# Mutating a minibinder against a Salinisphaera phosphohydrolase

The target is a phosphohydrolase from Salinisphaera.

Target sequence: MTYADDTPMRDVLAGMAGVDAEACQEFARRQAATGHGADLAVAAALLHDLAFAAQLDRPDELMRWKDPETQSPLDPEQLMTLLQHCSEKRRDDAGTLIAGMSFADISALSSIASYLAQACAQLRRFGTRPPDPQQSLF

Starting binder: SEEELKAKIKPILELRLGFVKFFKKFFTENYEPEEIKELVEKQTELIKLLEDVIADSEKITKANLKELFKLTSEVNDAVIKVR

A model of the two together, with the target as the first chain:
Amino acid sequence: MTYADDTPMRDVLAGMAGVDAEACQEFARRQAATGHGADLAVAAALLHDLAFAAQLDRPDELMRWKDPETQSPLDPEQLMTLLQHCSEKRRDDAGTLIAGMSFADISALSSIASYLAQACAQLRRFGTRPPDPQQSLF
Amino acid sequence: SEEELKAKIKPILELRLGFVKFFKKFFTENYEPEEIKELVEKQTELIKLLEDVIADSEKITKANLKELFKLTSEVNDAVIKVR
Repeated sequence: MTYADDTPMRDVLAGMAGVDAEACQEFARRQAATGHGADLAVAAALLHDLAFAAQLDRPDELMRWKDPETQSPLDPEQLMTLLQHCSEKRRDDAGTLIAGMSFADISALSSIASYLAQACAQLRRFGTRPPDPQQSLF
Repeated sequence: SEEELKAKIKPILELRLGFVKFFKKFFTENYEPEEIKELVEKQTELIKLLEDVIADSEKITKANLKELFKLTSEVNDAVIKVR
């Protein structure tokens, strides 16, 4: 799905919660534009690490896990809470939320973290320009 | 079985290896070496252990998984120090 500058943030978050790579790119672009690109890169790294540890901590579920043809989207509010905890380096709080999640949801987090990290790398390579004084209205 | 569990873990370790390599590259390309020295050292240790365990399924042991968790935690601590 393609996202525009005037796409409401809730639609970007819903797309990201559905593991849409273009939604993750747009979210990362918006965080970089407001000066939060580095915070997001850290959050993505921590989120991926926590999801990885949680997968290995559930060997019986790992044995039965198959890649689904479709994934149910995550709760966008829960995803944002996790990203906020990770950006604030609240590893225990994020870990507590992840511990209550299904294995499929944890696998989705790993994918989202990968997309966010890749988007952050692309934005860093091309640079973040200073904010334009005449930013888009609304 | 143990062999089935090891076969399921290996792809996850391979995904993790790719991700750690990606972040090592990201930090190396975007930060001064002195800012990320500890981080790169820990990432390098984690990459080496992941590669060793991936190359030999007999190394997928409780002890090595515990060391992978420990190194992952140390990488996270080092990332937190980077500004």

All structures and outcomes described here are computed predictions, plausible but not verified by measurement.

## 1. I80L

True or false: I80L strengthens predicted binding to the target.

False; predicted binding is essentially unchanged. In the binder's third helix, Ile80 rests against target Lys89 and makes a backbone hydrogen bond to it. Leucine keeps the packing without the bond, and binder Phe69 loses touch with target Leu56. Neither loss appears costly, and the starting design remains the incumbent, the best design so far.

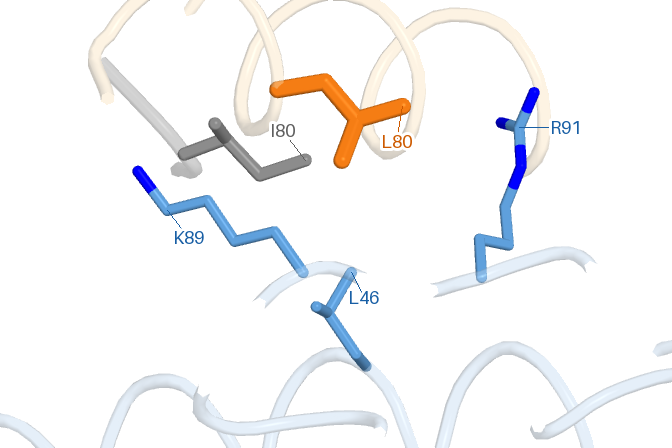
I80L beside target Leu46, Lys89 and Arg91, with the old side chain in gray, the new one in orange and target residues in blue. The close-ups each come from a single predicted structure, whose polar contacts are dashed; the text goes by what most predictions agree on, which may be fewer bonds.

## 2. F26E

Does F26E give this binder better predicted affinity than the incumbent has?

No, about equal predicted affinity. Phe26, in the binder's first helix, lies against target Ala41 and Arg124, whereas glutamate only grazes target Ala121. The binder shifts, and its Phe69 leaves target Leu56. The ring at position 26 seems dispensable in this design, but removing it gains nothing, so it stays.

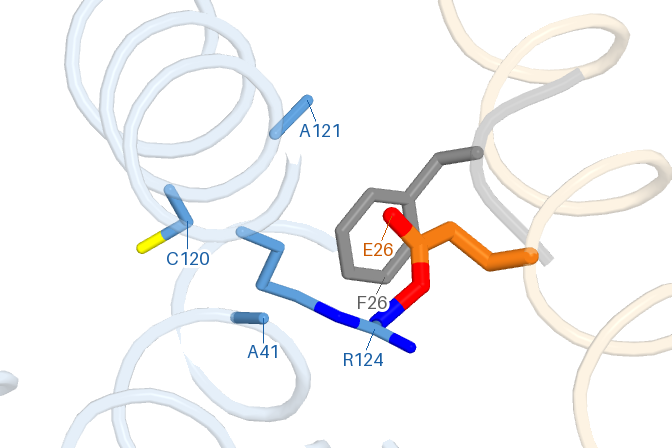
F26E with target Ala41, Cys120, Ala121 and Arg124.

## 3. L5K and I80L

Evaluate L5K with I80L: better binder, worse binder, or equivalent?

Equivalent, as modelled. Lysine at binder position 5 meets target Met63 as leucine did, probably through the hydrocarbon part of its side chain. Binder Leu80 retains both the packing and the backbone hydrogen bond with target Lys89 and also reaches target Arg91. Meanwhile, binder Lys8 loses its hydrogen bond to the backbone of target Trp65. Neither mutation is kept.

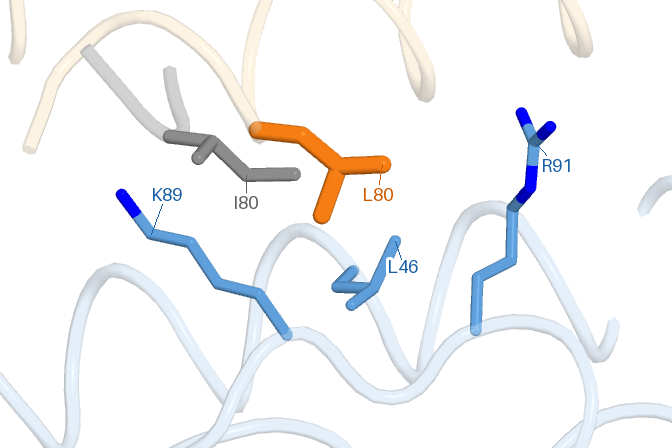
I80L, one of the paired mutations, with target Leu46, Lys89 and Arg91.

## 4. S1A

True or false: S1A is expected to tighten binding.

False; expected binding stays much the same. Serine at the binder's amino terminus only brushes target Met63, and so does alanine, which suggests that the hydroxyl contributes little. The binder settles a little differently and its Phe19 loses contact with target Ala45, without evident penalty. The incumbent stands.

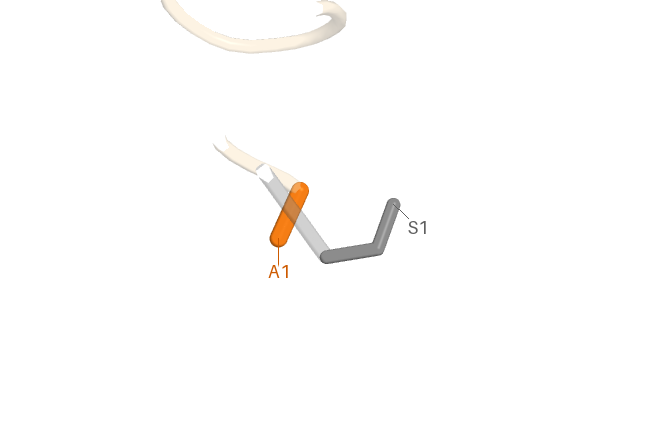
S1A, with no target residue near enough to be drawn.

## 5. R16V

Does R16V improve on the incumbent's computed affinity?

No, computed affinity is about equal. Arg16, in the binder's first helix, leans on target His48 and Phe52 and forms a salt bridge with target Asp49. Valine still meets both rings but cannot pair with the acid, and binder Phe22 parts from target Ala117. Packing may therefore matter more than charge at position 16. The arginine is retained.

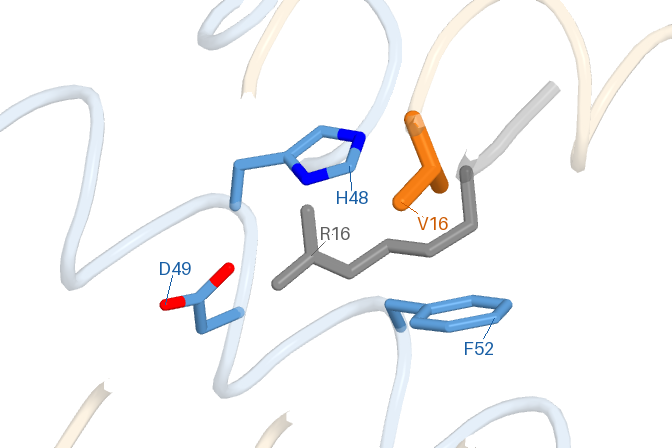
R16V with target His48, Asp49 and Phe52.

## 6. L5W

Does L5W make a better binder, a worse one, or an equivalent one?

An equivalent one, by prediction. Tryptophan sits against target Met63 just as binder Leu5 does. There seems to be room for a large ring near the start of the first helix, but the added surface finds no new partner. The starting design is still the incumbent.

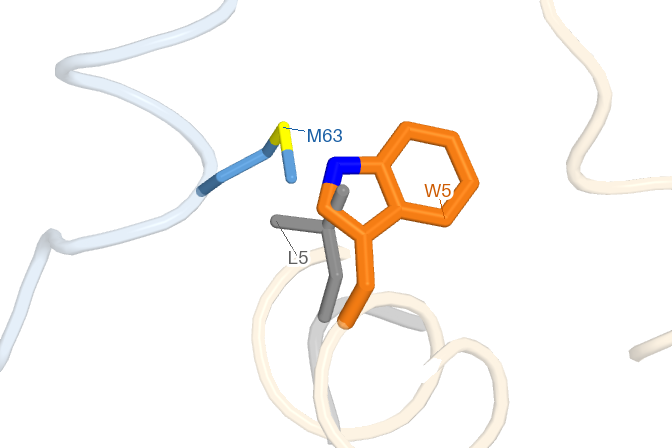
L5W beside target Met63, with the old binder laid onto the new pose.

## 7. F69L

True or false: F69L strengthens modelled binding.

True, modelled binding improves greatly. From the binder's third helix, leucine touches the same target residues as phenylalanine, Ala53 and Leu56. The new contacts come in the first helix, where binder Ile12, Arg16 and Phe19 gain packing against target Gln55, Asp49 and Ala113, respectively. A plausible reading is that removing a bulky, rigid ring lets the neighboring helix seat more closely. This mutant becomes the incumbent.

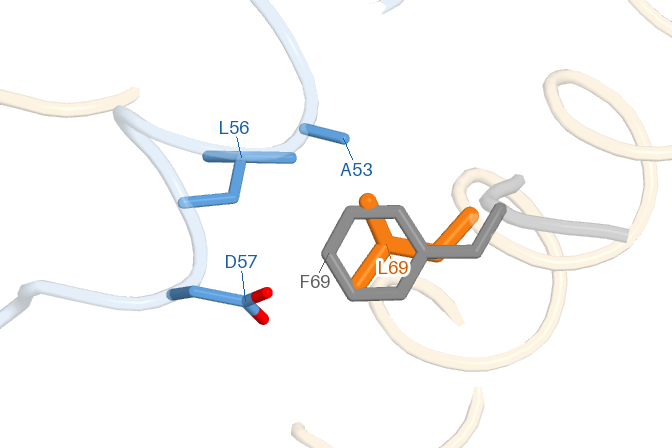
F69L with target Ala53, Leu56 and Asp57.

## 8. L15R

Does L15R give better predicted affinity than the incumbent has?

Yes, better predicted affinity. Leu15, in the binder's first helix, has no consistent contact with the target, and arginine only just reaches target His48. So faint a contact does not explain the gain, although a long, charged side chain may suit the watery rim of an interface better than leucine does. L15R is carried forward with F69L.

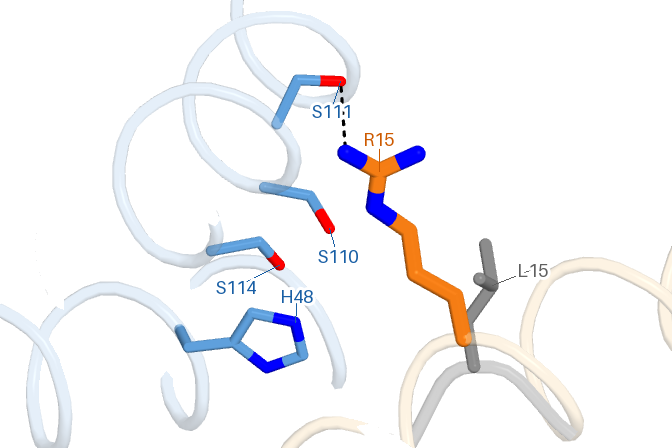
L15R with target His48, Ser110, Ser111 and Ser114.

## 9. L5V

Evaluate L5V: is the binder better, worse, or equivalent?

Worse, as predicted by the model. In the incumbent, binder Leu5 spans target Leu62 and Met63. The shorter valine holds only Met63, although binder Ile9 picks up a contact with Leu62. Since lysine and tryptophan are tolerated here in the starting design, the trouble may be valine's short reach or its weaker preference for helices. Leucine stays.

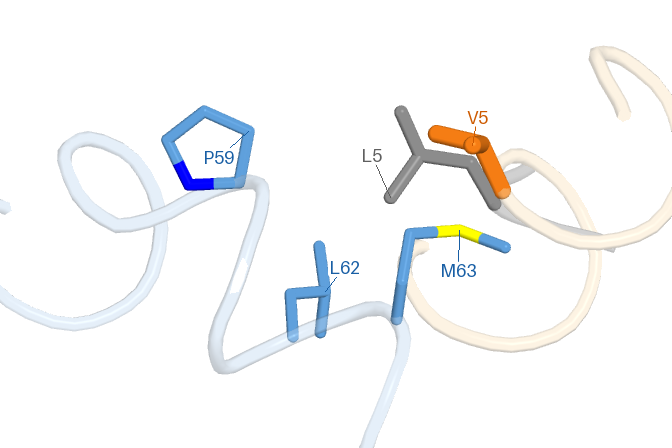
L5V with target Pro59, Leu62 and Met63.

## 10. K8M

True or false: K8M strengthens computed binding.

False; computed binding gets much weaker. Lys8, in the binder's first helix, lies along target Leu62 and donates a hydrogen bond to the backbone of target Trp65. Methionine touches target Leu62, Met63 and Trp65, and binder Phe26 gains contact with target Phe126, but the new side chain has no donor for that bond. Broader nonpolar contact apparently cannot replace the lysine's amino group here. The mutation is dropped.

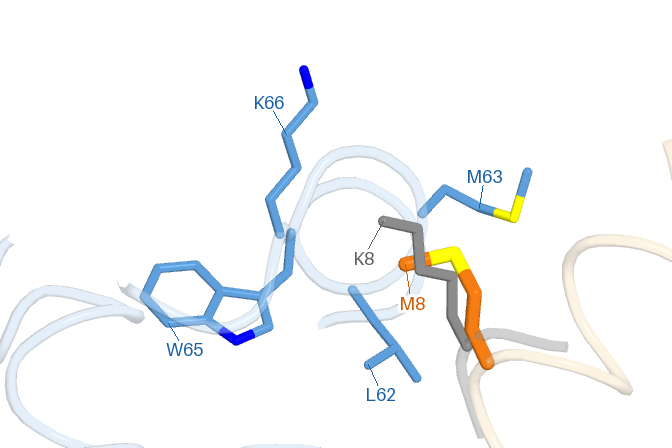
K8M with target Leu62, Met63, Trp65 and Lys66.

## 11. L69V

Does L69V raise expected affinity above the incumbent's?

No, expected affinity is about level. Binder Leu69 covers target Ala53 and Leu56, while valine keeps only Leu56. Next door, binder Leu68 gains contact with target Phe52, perhaps compensating, and binder Arg83 comes near the like charge of target Lys89. A smaller aliphatic side chain seems acceptable at position 69, but the incumbent keeps leucine.

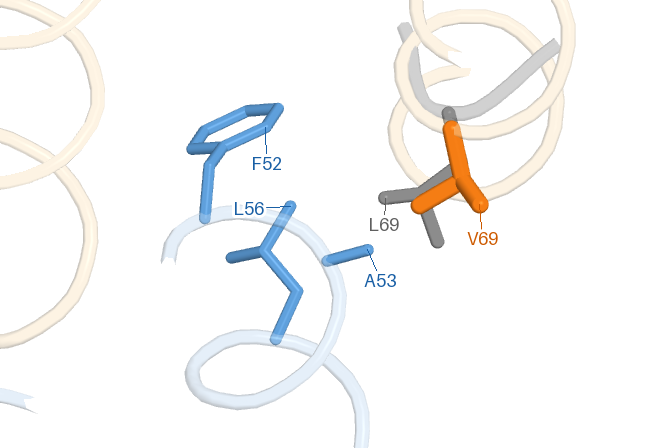
L69V with target Phe52, Ala53 and Leu56.

## 12. I12K

How does I12K compare: better binder, worse binder, or equivalent?

A far worse binder, in the model. Ile12, in the binder's first helix, nestles among target Phe52, Gln55 and Leu62, and lysine retains only Leu62. Binder Glu4 also loses target Met63, while binder Leu5 and Lys8 lose Leu62. New contacts from binder Phe23, Phe26 and Arg83 do not make up for this. A charge in this largely nonpolar patch probably loosens the start of the helix. Isoleucine stays.

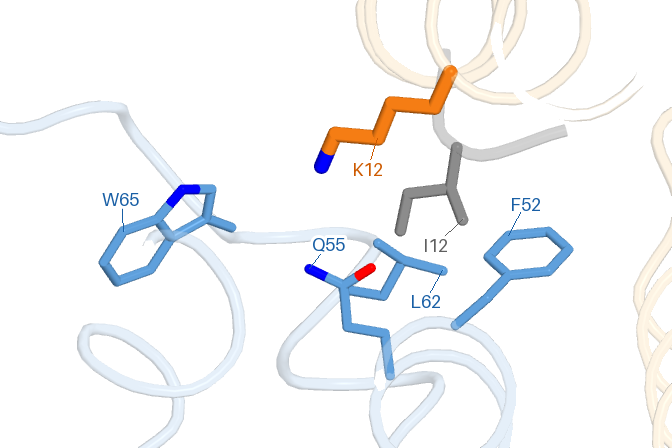
I12K with target Phe52, Gln55, Leu62 and Trp65.

## 13. F19Y

True or false: F19Y is predicted to strengthen binding.

False; predicted binding gets weaker. Phe19, in the binder's first helix, fits against target Ala45, His48, Ser114 and Ala117. Tyrosine preserves these contacts and adds hydrogen bonding to the backbone of target Ala44 and Ala45, so the contacts alone do not account for the loss. Burying the hydroxyl may cost more, in crowding or lost hydration, than its bonds repay. The incumbent is unchanged.

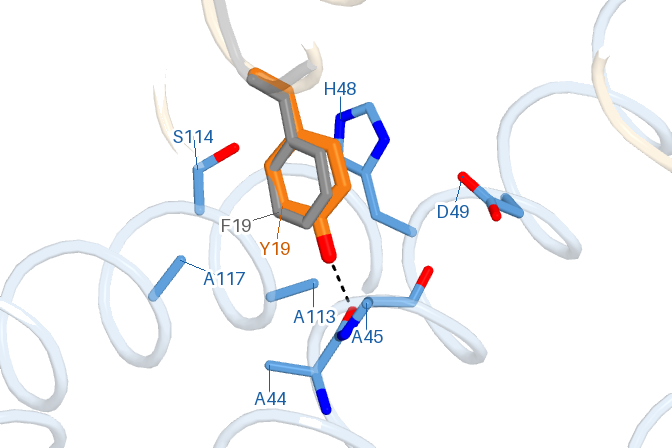
F19Y with target Ala44, Ala45, His48, Asp49, Ala113, Ser114 and Ala117.

## 14. E4D

Does E4D give better modelled affinity than the incumbent has?

No, modelled affinity is about the same. Glu4, early in the binder's first helix, rests on target Met63. Aspartate is one carbon shorter but keeps both the charge and the contact, so the exact length seems unimportant. The mutation is not adopted.

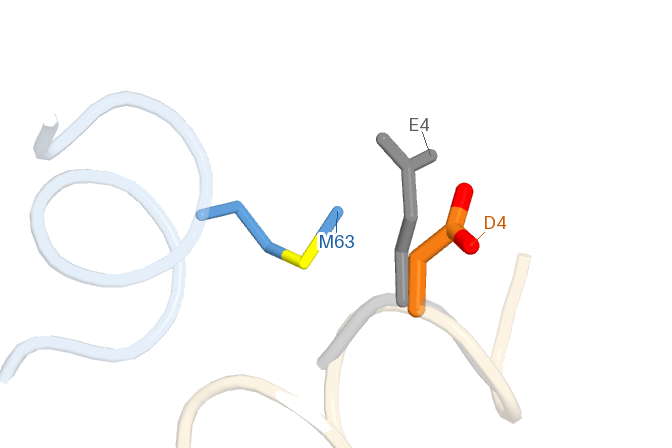
E4D beside target Met63.

## 15. F23Q and N76T

Evaluate F23Q with N76T: better, worse, or equivalent?

A far better binder, by prediction. In the first helix, binder Phe23 lies against target Ala41 and Ala45, whereas glutamine only skims Ala45. In the third helix, binder Asn76 contacts target Leu46, Asp49 and Arg91. Threonine gives up Arg91, keeps the other two and adds a hydrogen bond to Asp49. Its methyl and hydroxyl groups plausibly suit a spot where a leucine adjoins an acid.

Elsewhere, binder Lys8 gains contact with target Met63, binder Ile9 meets target Leu56, and binder Lys25 hydrogen-bonds to the backbone of target Ala121. Binder Arg16 loses its packing and salt bridge with Asp49, and binder Phe19 leaves target Ser114. Neither mutation is tested alone, so the credit belongs to the pair, and both enter the incumbent.

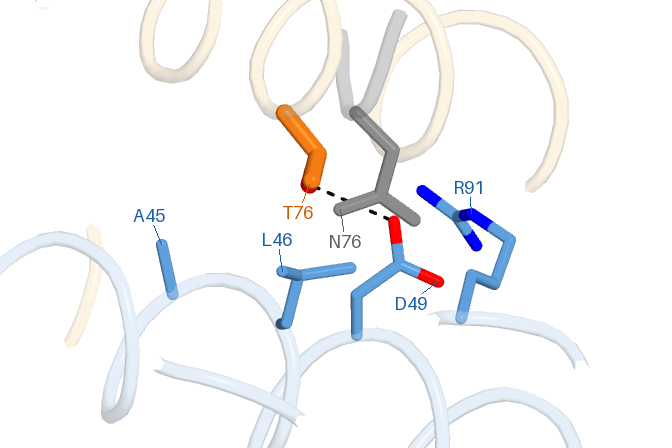
N76T, one of the paired mutations, with target Ala45, Leu46, Asp49 and Arg91.

## 16. D77E

True or false: D77E tightens computed binding.

False; computed binding hardly changes. Asp77, in the binder's third helix, forms a salt bridge with target Arg91 in the starting design but makes only glancing contact in the incumbent. The longer glutamate does no more, so extra reach does not restore the pairing. Aspartate stays.

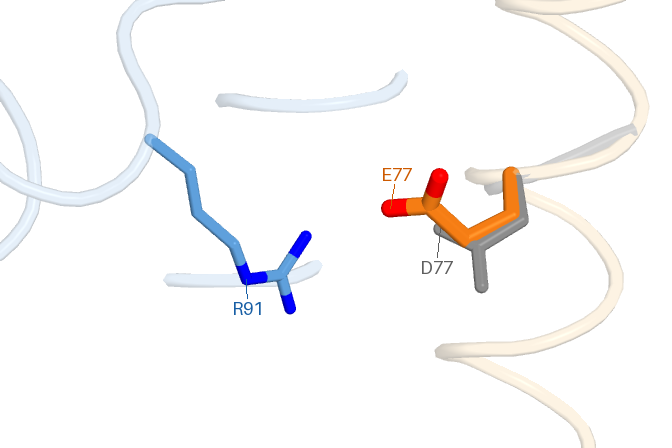
D77E beside target Arg91.

## 17. I12E

Does I12E improve predicted affinity over the incumbent?

No, predicted affinity is far poorer. Binder Ile12 fits against target Phe52, Gln55 and Leu62, while glutamate loses Phe52 and scarcely reaches the others. The binder shifts, with its Glu4 leaving target Met63 and its Leu5 and Lys8 leaving Leu62. Fresh contacts from binder Ile9, Gln23 and Phe27 do not rescue it. With both charges faring badly, position 12 likely needs a hydrophobic side chain. The incumbent stands.

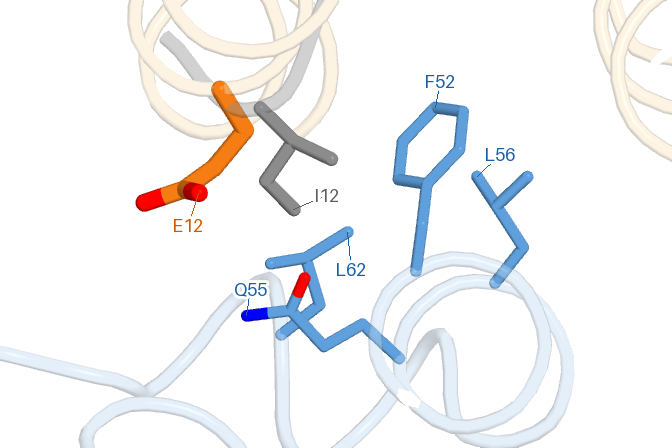
I12E with target Phe52, Gln55, Leu56 and Leu62.

## 18. F19I and E35R

Is the mutant with F19I and E35R a better, worse, or equivalent binder?

A worse binder, as modelled. Isoleucine at binder position 19 keeps target His48 and Ala117 and adds Ser114, but loses Ala44, Ala45 and Ala113. In the second helix, binder Glu35 forms a salt bridge with target Arg129, whereas arginine merely brushes target Thr128.

Binder Arg16 regains its salt bridge with target Asp49, but binder Thr76 loses packing against target Leu46 and Asp49, as does binder Lys25 against target Ala121. The missing ring, the reversed charge or both could be responsible. Neither mutation is kept.

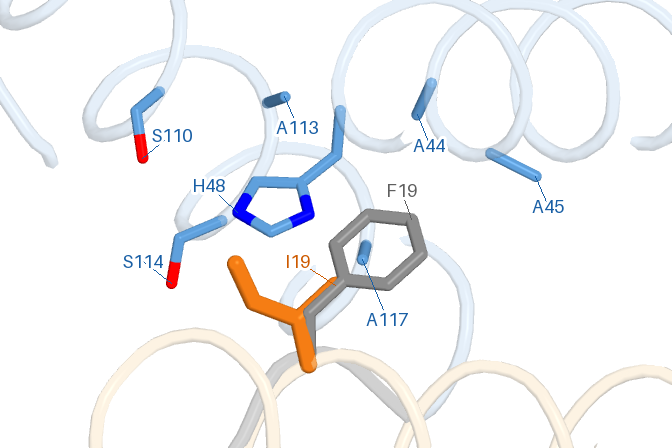
F19I, one of the paired mutations, with target Ala44, Ala45, His48, Ser110, Ala113, Ser114 and Ala117.

## 19. L69M

True or false: L69M strengthens expected binding.

False; expected binding is essentially unchanged. In this incumbent, binder Leu69 touches target Phe52, Ala53 and Leu56. Methionine keeps the latter two, and binder Arg83 loses contact with target Pro130. A flexible nonpolar chain appears to serve about as well as a branched one here, and leucine is retained.

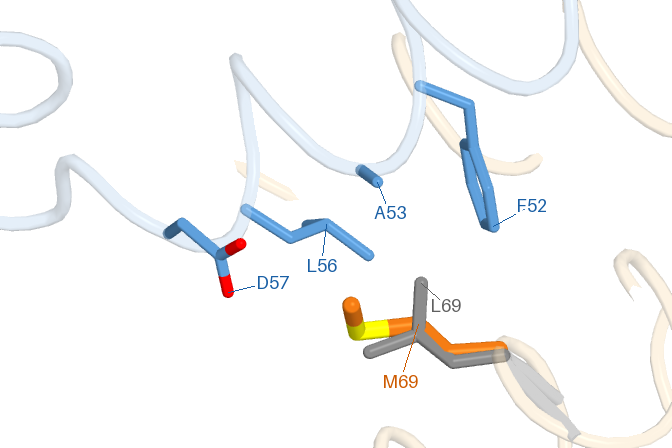
L69M with target Phe52, Ala53, Leu56 and Asp57.

## Which design ranks highest?

Mutant 15 is the best overall, carrying L15R, F23Q, F69L and N76T. It is predicted to bind far better than the starting design, and its interface is modelled with confidence.

Final binder: SEEELKAKIKPILERRLGFVKFQKKFFTENYEPEEIKELVEKQTELIKLLEDVIADSEKITKANLKELLKLTSEVTDAVIKVR

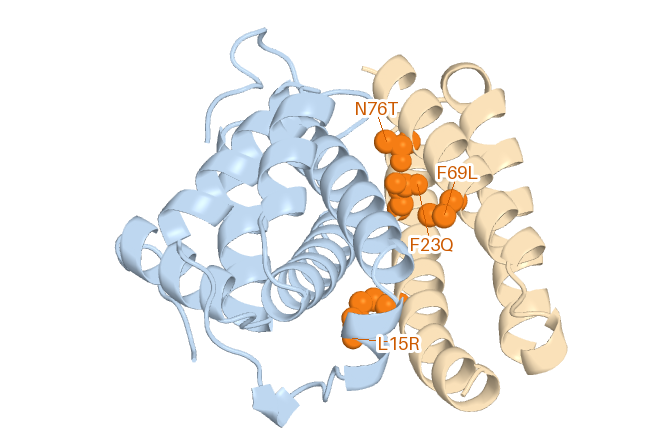
The whole final complex, with the target in pale blue, the binder in pale orange and the side chains that differ from the start as orange spheres.

## What does this target want from a binder?

The predictions favor an interface carried by the binder's first and third helices. On the first, they favor a hydrophobic Ile12 against target Phe52 and Leu62, a Lys8 able to hydrogen-bond to the backbone of target Trp65, and the plain ring of Phe19 between target His48 and the surrounding alanines. Binder position 5 accepts varied side chains longer than valine beside target Met63, and position 15 does better with arginine than with leucine.

On the third helix, they favor a nonpolar, nonaromatic residue at position 69 facing target Leu56, with leucine, valine and methionine about equal. Binder Thr76, hydrogen-bonded to target Asp49, is favored in combination with binder Gln23. The changes tried at binder positions 1, 4, 16, 26, 77 and 80 make little predicted difference.

In the binder, the predictions argue most strongly against a charge at position 12, methionine at 8 and phenylalanine at 69. They also disfavor valine at 5, tyrosine at 19, and isoleucine at 19 combined with arginine at 35.